Engineer: How does a small protein grip a site that combines a strand edge, whose backbone needs hydrogen bonds, with a neighbouring helix of mixed polar and greasy side chains? The target is the regulatory protein AsnC from Actinomycetes: MRHVDDLDARILLALDADPRATTVALADRLGLARNTVQARLKRLEESGLLREHSRRVAPAALGYPLTALITMSISQRVGQPTQEAILRIPEVVELLVTTGDGDLLARVVARDTTDLHRITNLLLEAPGVVRSNTTIVLQEVQPFSVRSLLRRHAGD

The starting minibinder is: GRSGVALSVTTDSDGSAVEADLNLFQRGRSISGTLSASSGDDDAENDPLARLRELLSKARSLSEEEREILLDYVELQFDSARRHRRRRRRRRRR

Folding the sequences together gives this model.
């Protein structure tokens, strides 16, 4: 069974609090045997339950401080060619298929408004895209985080 | 909050039609407007960017930087739509 349980959640939360913690330090803090923490971390890393380390990087730190959410209306058939064309755009950092007739939602990061305009044009050039709607993100009140769910799993 | 700004920009795939939809919500009141590059002439008399600037100046929840980002993006989209309309007129003359 491949899921995060209460011990996994406690370990992951401890790493959020101290990302440089050693296995020994985590075990001591959590009241667990060192072998237990080591085995759990190994399983989490090897099982595909954890996302890539790159997901920890804020886009602004890469020089992309402007974020926009762009929905795209698709002319009947959302196919793999449409999605492949959009995903070749490096500034598209997230792409979702939403309910409705082929609608896509992209999270786009840009250097500035000129860069955002260029990216919007690239999206409109993708096969099957007939319209885009852009909303500029003014403030990211909370970045993506599952910390509250981890606390629930940990019994907090 | 008591205040908010919603601005979205819709662009057709041929780049010739751009619409900006603005809603301001302040102290329980709502002001909305739609600004379009596709339906207007090229005259300064109906300058949708000047109207957008006026509407955004009423949005007290926006910083000056945020206001300028929104204006700049809409201007870029409207300028692109004007260029597409000019290309179509030139092709028709050929």
């Amino acid at each position: 069974m491949r899921h995060v349980d209460d011990l996994d959640a406690r370990i992951l939360l401890a790493l959020d609090a101290d990302p440089r913690a050693t296995t020994v330090a985590l075990a001591d803090r959590l009241g667990l045997a060192r072998n237990t923490v080591q085995a759990r971390l190994k399983r989490l890393e090897e099982s595909g339950l954890l996302r890539e380390h790159s997901r920890r990087v804020a886009p602004a730190a890469l020089g992309y401080p402007l974020t926009a959410l762009i929905t795209m209306s698709i002319s009947q058939r959302v196919g793999q060619p449409t999605q492949e064309a959009i995903l070749r755009i490096p500034e598209v950092v997230e792409l979702l298929v939403t309910t409705g007739d082929g609608d896509l939602l992209a999270r786009v990061v840009a250097r500035d408004t000129t860069d955002l305009h260029r990216i919007t044009n690239l999206l409109l050039e993708a096969p099957g895209v007939v319209r885009s709607n852009t909303t500029i993100v003014l403030q990211e009140v909370q970045p993506f985080s599952v910390r509250s769910l981890l606390r629930r799993h940990a019994g907090d | 909050g008591r205040s908010g700004v919603a601005l979205s920009v819709t662009t057709d795939s041929d780049g010739s039609a751009v619409e900006a939809d603005l809603n301001l919500f302040q102290r329980g009141r709502s002001i909305s407007g739609t600004l379009s590059a596709s339906s207007g002439d090229d005259d300064a008399e109906n300058d949708p960017l000047a109207r957008l600037r006026e509407l955004l100046s009423k949005a007290r929840s926006l910083s000056e930087e945020e206001r300028e980002i929104l204006l700049d993006y809409v201007e870029l989209q409207f300028d692109s739509a004007r260029r597409h309309r000019r290309r179509r007129r030139r092709r028709r003359r050929r």

Analyst: Nothing here is measured in a lab: structures are computed, and each effect is judged from the predicted interface. The binder's V9, T11 and S13 pair backbone to backbone with target T134, S132 and V130. Its second helix lies across target T113, H117, I136 and L138.

Engineer: What does L7F/S13P/R83G do to the binder?

Analyst: The predicted effect is strongly negative, with no reliable placement on the target. L7 and R83 only graze it in the starting design. Proline lacks the amide hydrogen that S13 may offer target V130, but the replacements aren't separated.

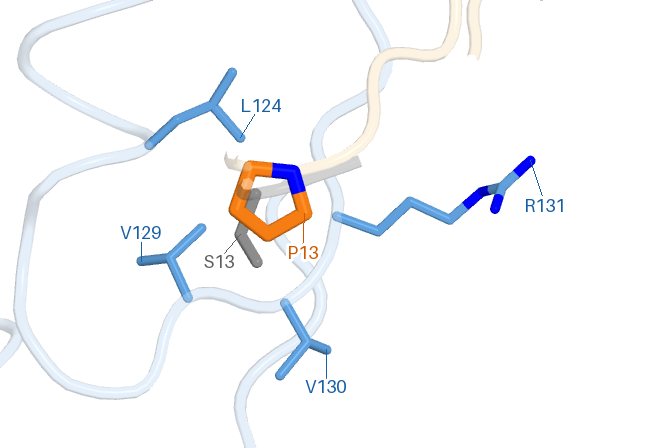
S13P near target L124, V129, V130 and R131, with the old side chain gray, the new orange and target residues blue. In every panel, a dashed line is a polar contact in that particular model; only those that persist from model to model count as bonds in the text.

Engineer: And T11W/S13L/Q77N?

Analyst: Strongly negative, and the predicted complex becomes uncertain. T11 rests against target L124, where tryptophan may not fit, while asparagine may be too short to keep Q77's hydrogen bond to target H117.

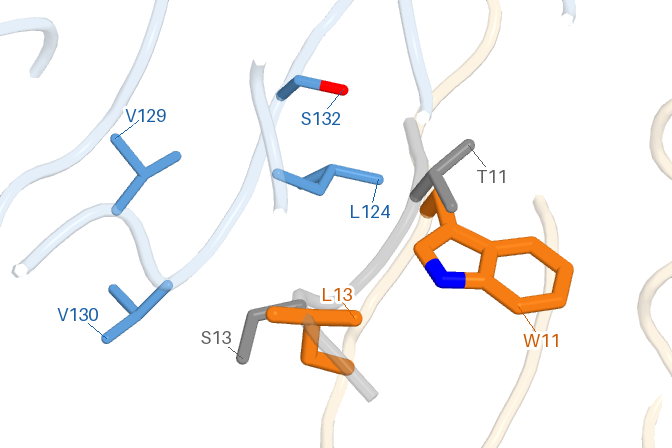
T11W and S13L beside target L124, V129, V130 and S132.

Engineer: What about N23T?

Analyst: The predicted effect is neutral. Neither residue makes lasting target contact from this second-strand position, and N23 stays.

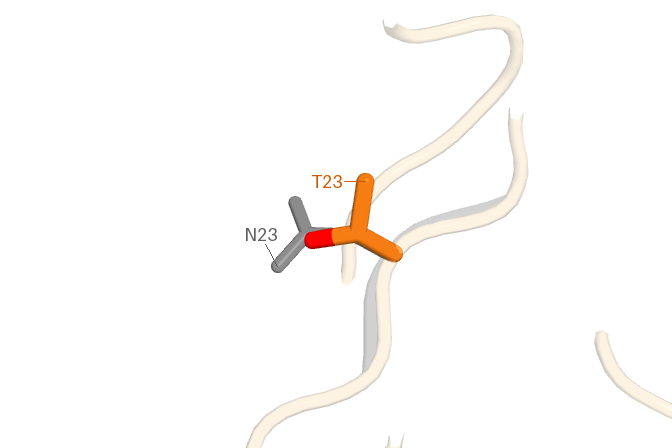
N23T, with no target residue close enough to draw.

Engineer: How does I69F/D72R/L76S fare?

Analyst: It has a large negative predicted effect, leaving no dependable arrangement. All three original helix residues lean on target T113, and D72 also hydrogen-bonds to it. Added bulk, reversed charge or lost hydrophobic surface could each be responsible.

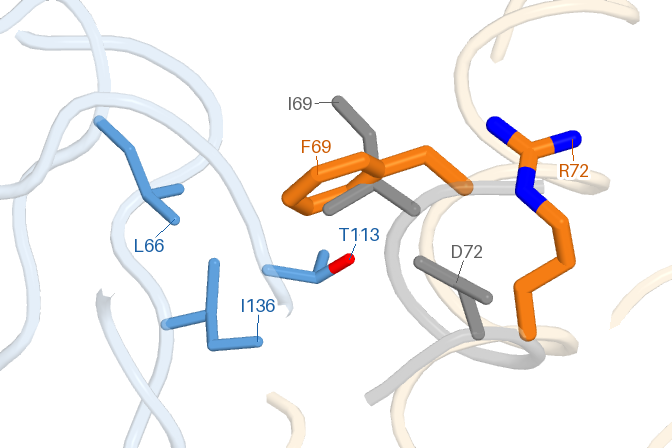
I69F and D72R near target L66, T113 and I136.

Engineer: And the mutant L7I/D12E/E66N?

Analyst: Neutral in the prediction. I7 still skims the target strand, E12 preserves the salt bridge to target R131, and N66 still meets target L138. Binder S13 gains hydrogen bonds to the target backbone without evident benefit, so the starting design remains the current lead.

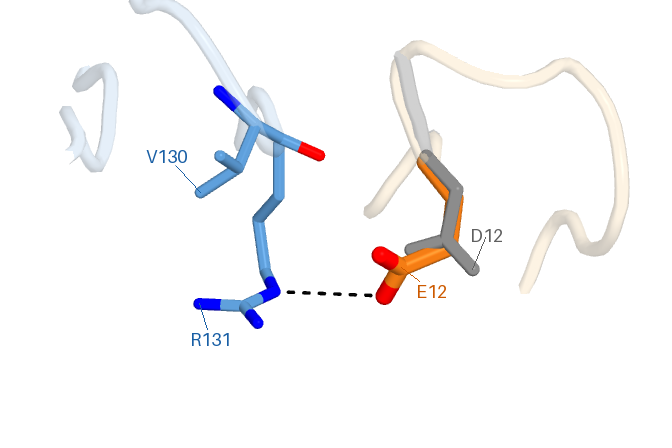
D12E beside target V130 and R131.

Engineer: What happens with L62F/E66F/Y73H?

Analyst: The predicted effect is strongly negative, with no trustworthy docking. Y73 nestles among target T113, L116, H117, T134 and I136, hydrogen-bonding to T120 and T134. Histidine probably cannot span that space, though the phenylalanines near target L138 may also interfere.

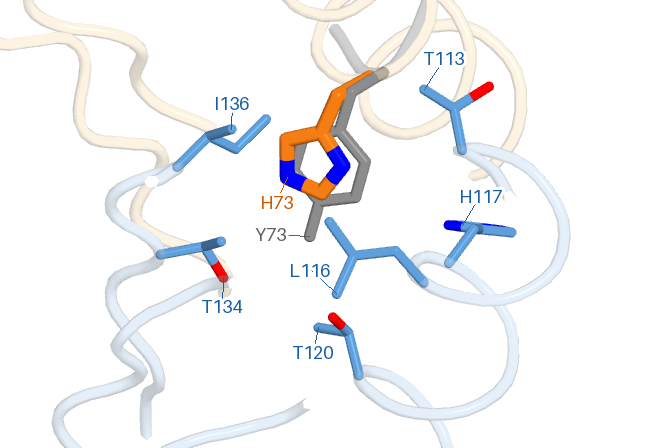
Y73H among target T113, L116, H117, T120, T134 and I136.

Engineer: And D12Q/L70M/Q77L?

Analyst: Another large negative prediction, with the binder's position unresolved. Glutamine removes the charge facing target R131, methionine alters the side chain against target I136, and leucine cannot reproduce Q77's bond to target H117. Their separate costs are unknown.

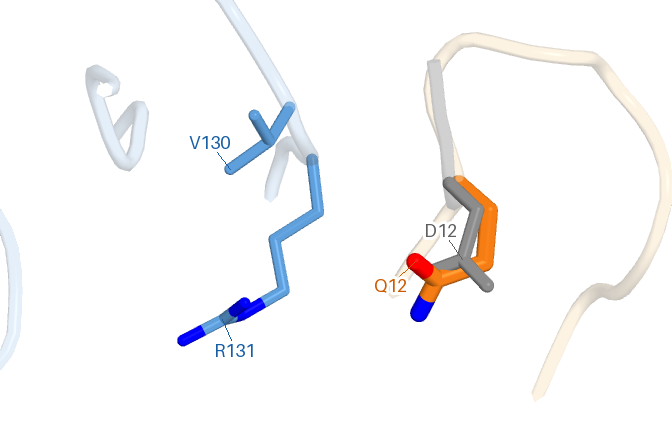
D12Q beside target V130 and R131.

Engineer: What about V9W/D12F/S80N?

Analyst: This comes out strongly negative, and no convincing complex is predicted. Large aromatics might disturb the strand where V9 pairs with target T134 and D12 meets target R131. S80 originally only brushes target H117.

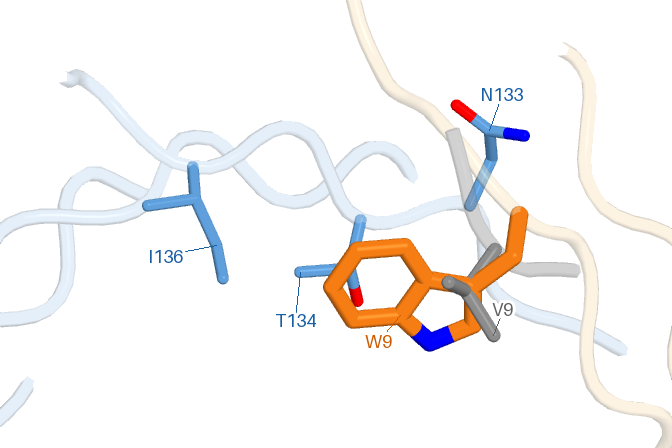
V9W near target N133, T134 and I136.

Engineer: And T10D/I69W/L76H?

Analyst: The predicted effect is strongly negative, and the new contacts cannot be assigned. T10 hydrogen-bonds to target N133, I69 lies against target T113 and I136, and L76 against T113 and H117, so both strand and helix may suffer.

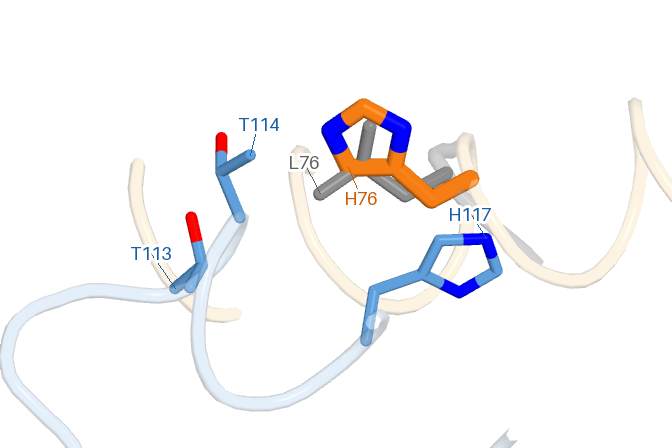
L76H, from the combined mutant, near target T113, T114 and H117.

Engineer: What does L76H do alone?

Analyst: Its predicted effect is negative, though less severe. Histidine keeps leucine's neighbours and adds a hydrogen bond to target T114, which suggests that nonpolar packing is worth more here. The larger loss in combination presumably involves T10D, I69W or both.

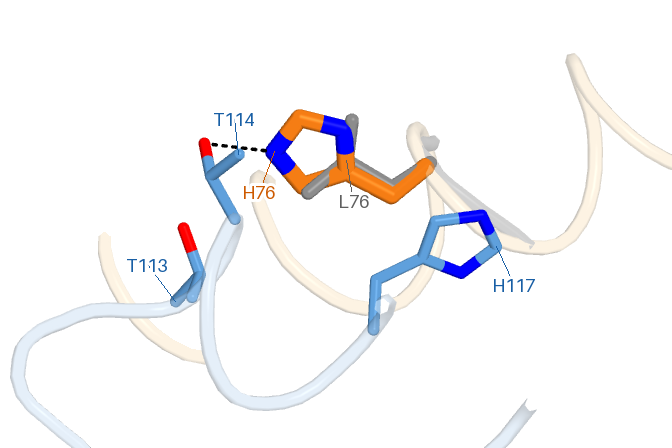
L76H alone, beside target T113, T114 and H117.

Engineer: How about Q77R?

Analyst: The predicted effect is positive. Glutamine bonds only to target H117, whereas arginine also bonds to N121 and lies along H117 and T120. Its length and branched donor group seem to suit this polar helix face. Binder D72 loses its hydrogen bond to target T113, but this mutant becomes the current lead.

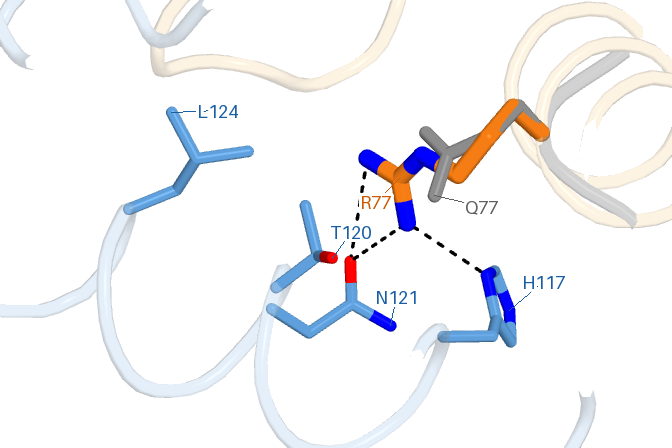
Q77R facing target H117, T120, N121 and L124.

Engineer: And R77A, made on that lead?

Analyst: Negative, by prediction. Alanine hardly reaches target H117 and gives up arginine's bonds and packing. Binder Y73 also loses its bond to target T134, so arginine may help position it. R77 stays.

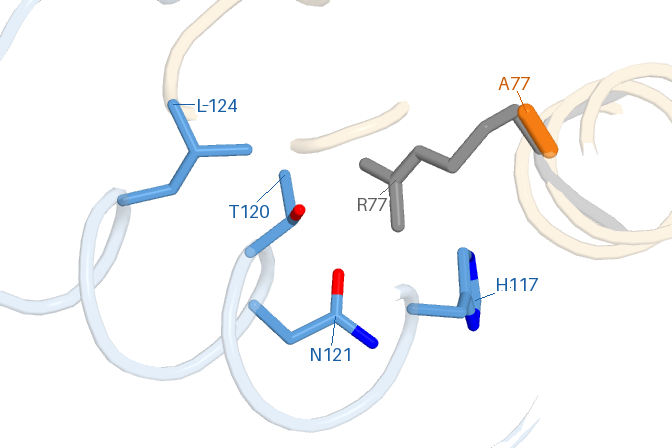
R77A facing target H117, T120, N121 and L124.

Engineer: What does V9H do?

Analyst: It has a large negative predicted effect, with no settled binding position. V9 bonds to target T134 through its backbone, so contacts alone don't explain this. Valine's compact shape and preference for strands may support the pairing.

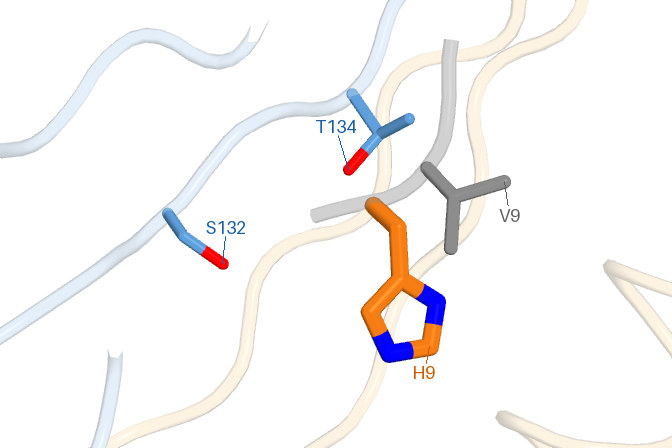
V9H near target S132 and T134.

Engineer: And T11R?

Analyst: Strongly negative too, without a credible predicted complex. Threonine touches target L124 while its backbone pairs with S132, and a long, charged side chain probably crowds that junction.

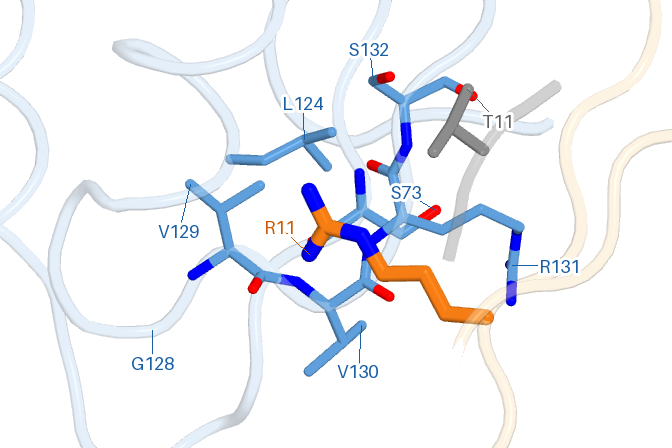
T11R laid onto the earlier design's pose, near target residues including L124, V130 and S132.

Engineer: What about D12P/S13A/E66Q?

Analyst: The predicted effect is positive, and all three replacements join R77 in the current lead. D12 has already lost its salt bridge to target R131 in the preceding lead, so proline may sacrifice little. A13 retains serine's backbone pairing and packing with target V130. Q66 stays against target L138 and adds a hydrogen bond to its backbone. That could help, but no replacement is isolated.

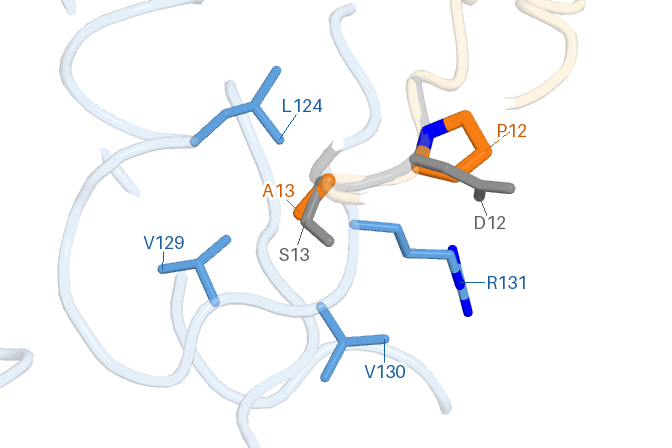
S13A and D12P near target L124, V129, V130 and R131.

Engineer: How does T11Q fare?

Analyst: The prediction is negative. Glutamine keeps the contacts with target L124 and S132, while binder Y73 loses its packing against target H117 and binder R77 gains a bond to that residue's backbone. The cause is unclear, though short, branched threonine may fit the strand better than any longer residue tried.

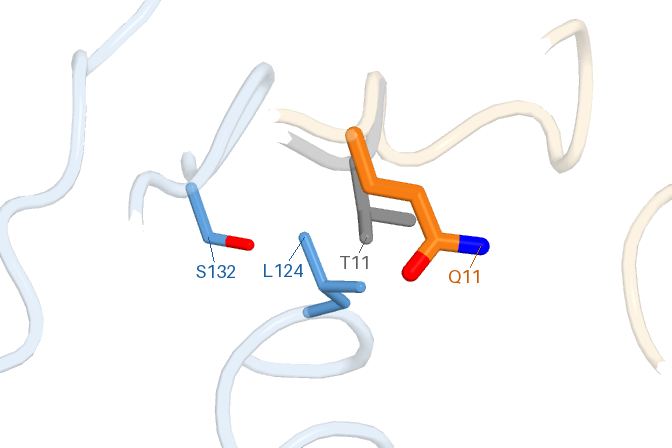
T11Q beside target L124 and S132.

Engineer: And S63T?

Analyst: Its predicted effect is neutral. This loop position makes no persistent target contact with either side chain, so serine stays.

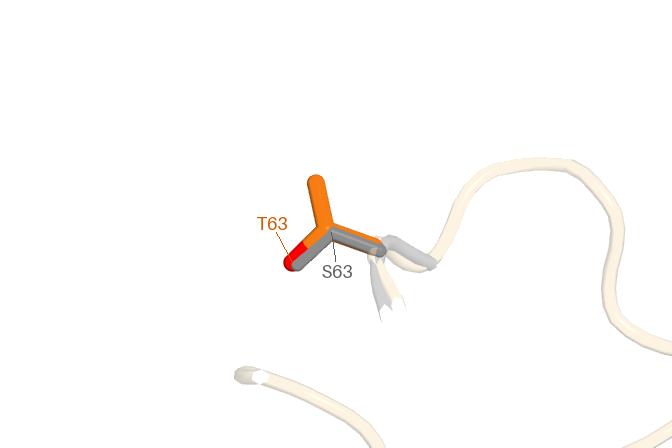
S63T, with no target residue near enough to show.

Engineer: Which design is best overall?

Analyst: The one carrying D12P/S13A/E66Q/Q77R, with a confidently modelled interface and a large positive predicted effect relative to the start: GRSGVALSVTTPADGSAVEADLNLFQRGRSISGTLSASSGDDDAENDPLARLRELLSKARSLSEEQREILLDYVELRFDSARRHRRRRRRRRRR

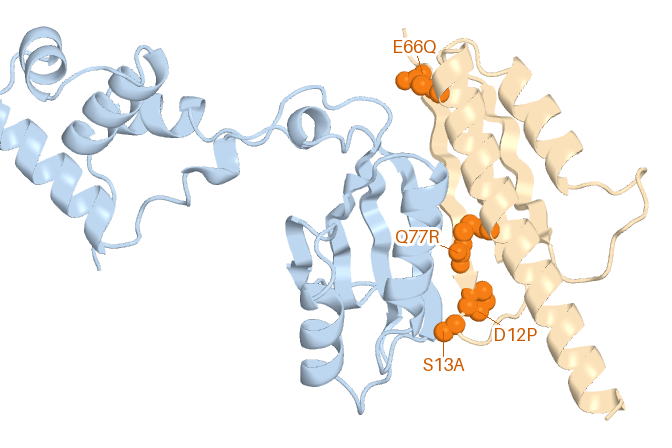
The final complex, with the target pale blue, the binder pale orange and side chains that differ from the start as orange spheres.

Engineer: So what does this target want from a binder?

Analyst: The predictions favor backbone pairing from binder positions 9, 11 and 13 to target T134, S132 and V130. Compact, branched residues suit that strand: valine at 9, threonine at 10 bonding to target N133, and threonine at 11 against target L124. Small serine or alanine fits at 13, and 12 need not be acidic.

On the binder helix, they favor Y73 for combined packing and hydrogen bonding, surrounded by aliphatic I69, L70 and L76. Position 77 does best with arginine, a long donor reaching target H117 and N121, while Q66 can bond to the backbone of target L138.

They disfavor histidine at 9 or 76, long side chains at 11, and alanine at 77. Aromatics at 69, proline at 13 and histidine at 73 are also suspect, though that evidence comes only from combined replacements.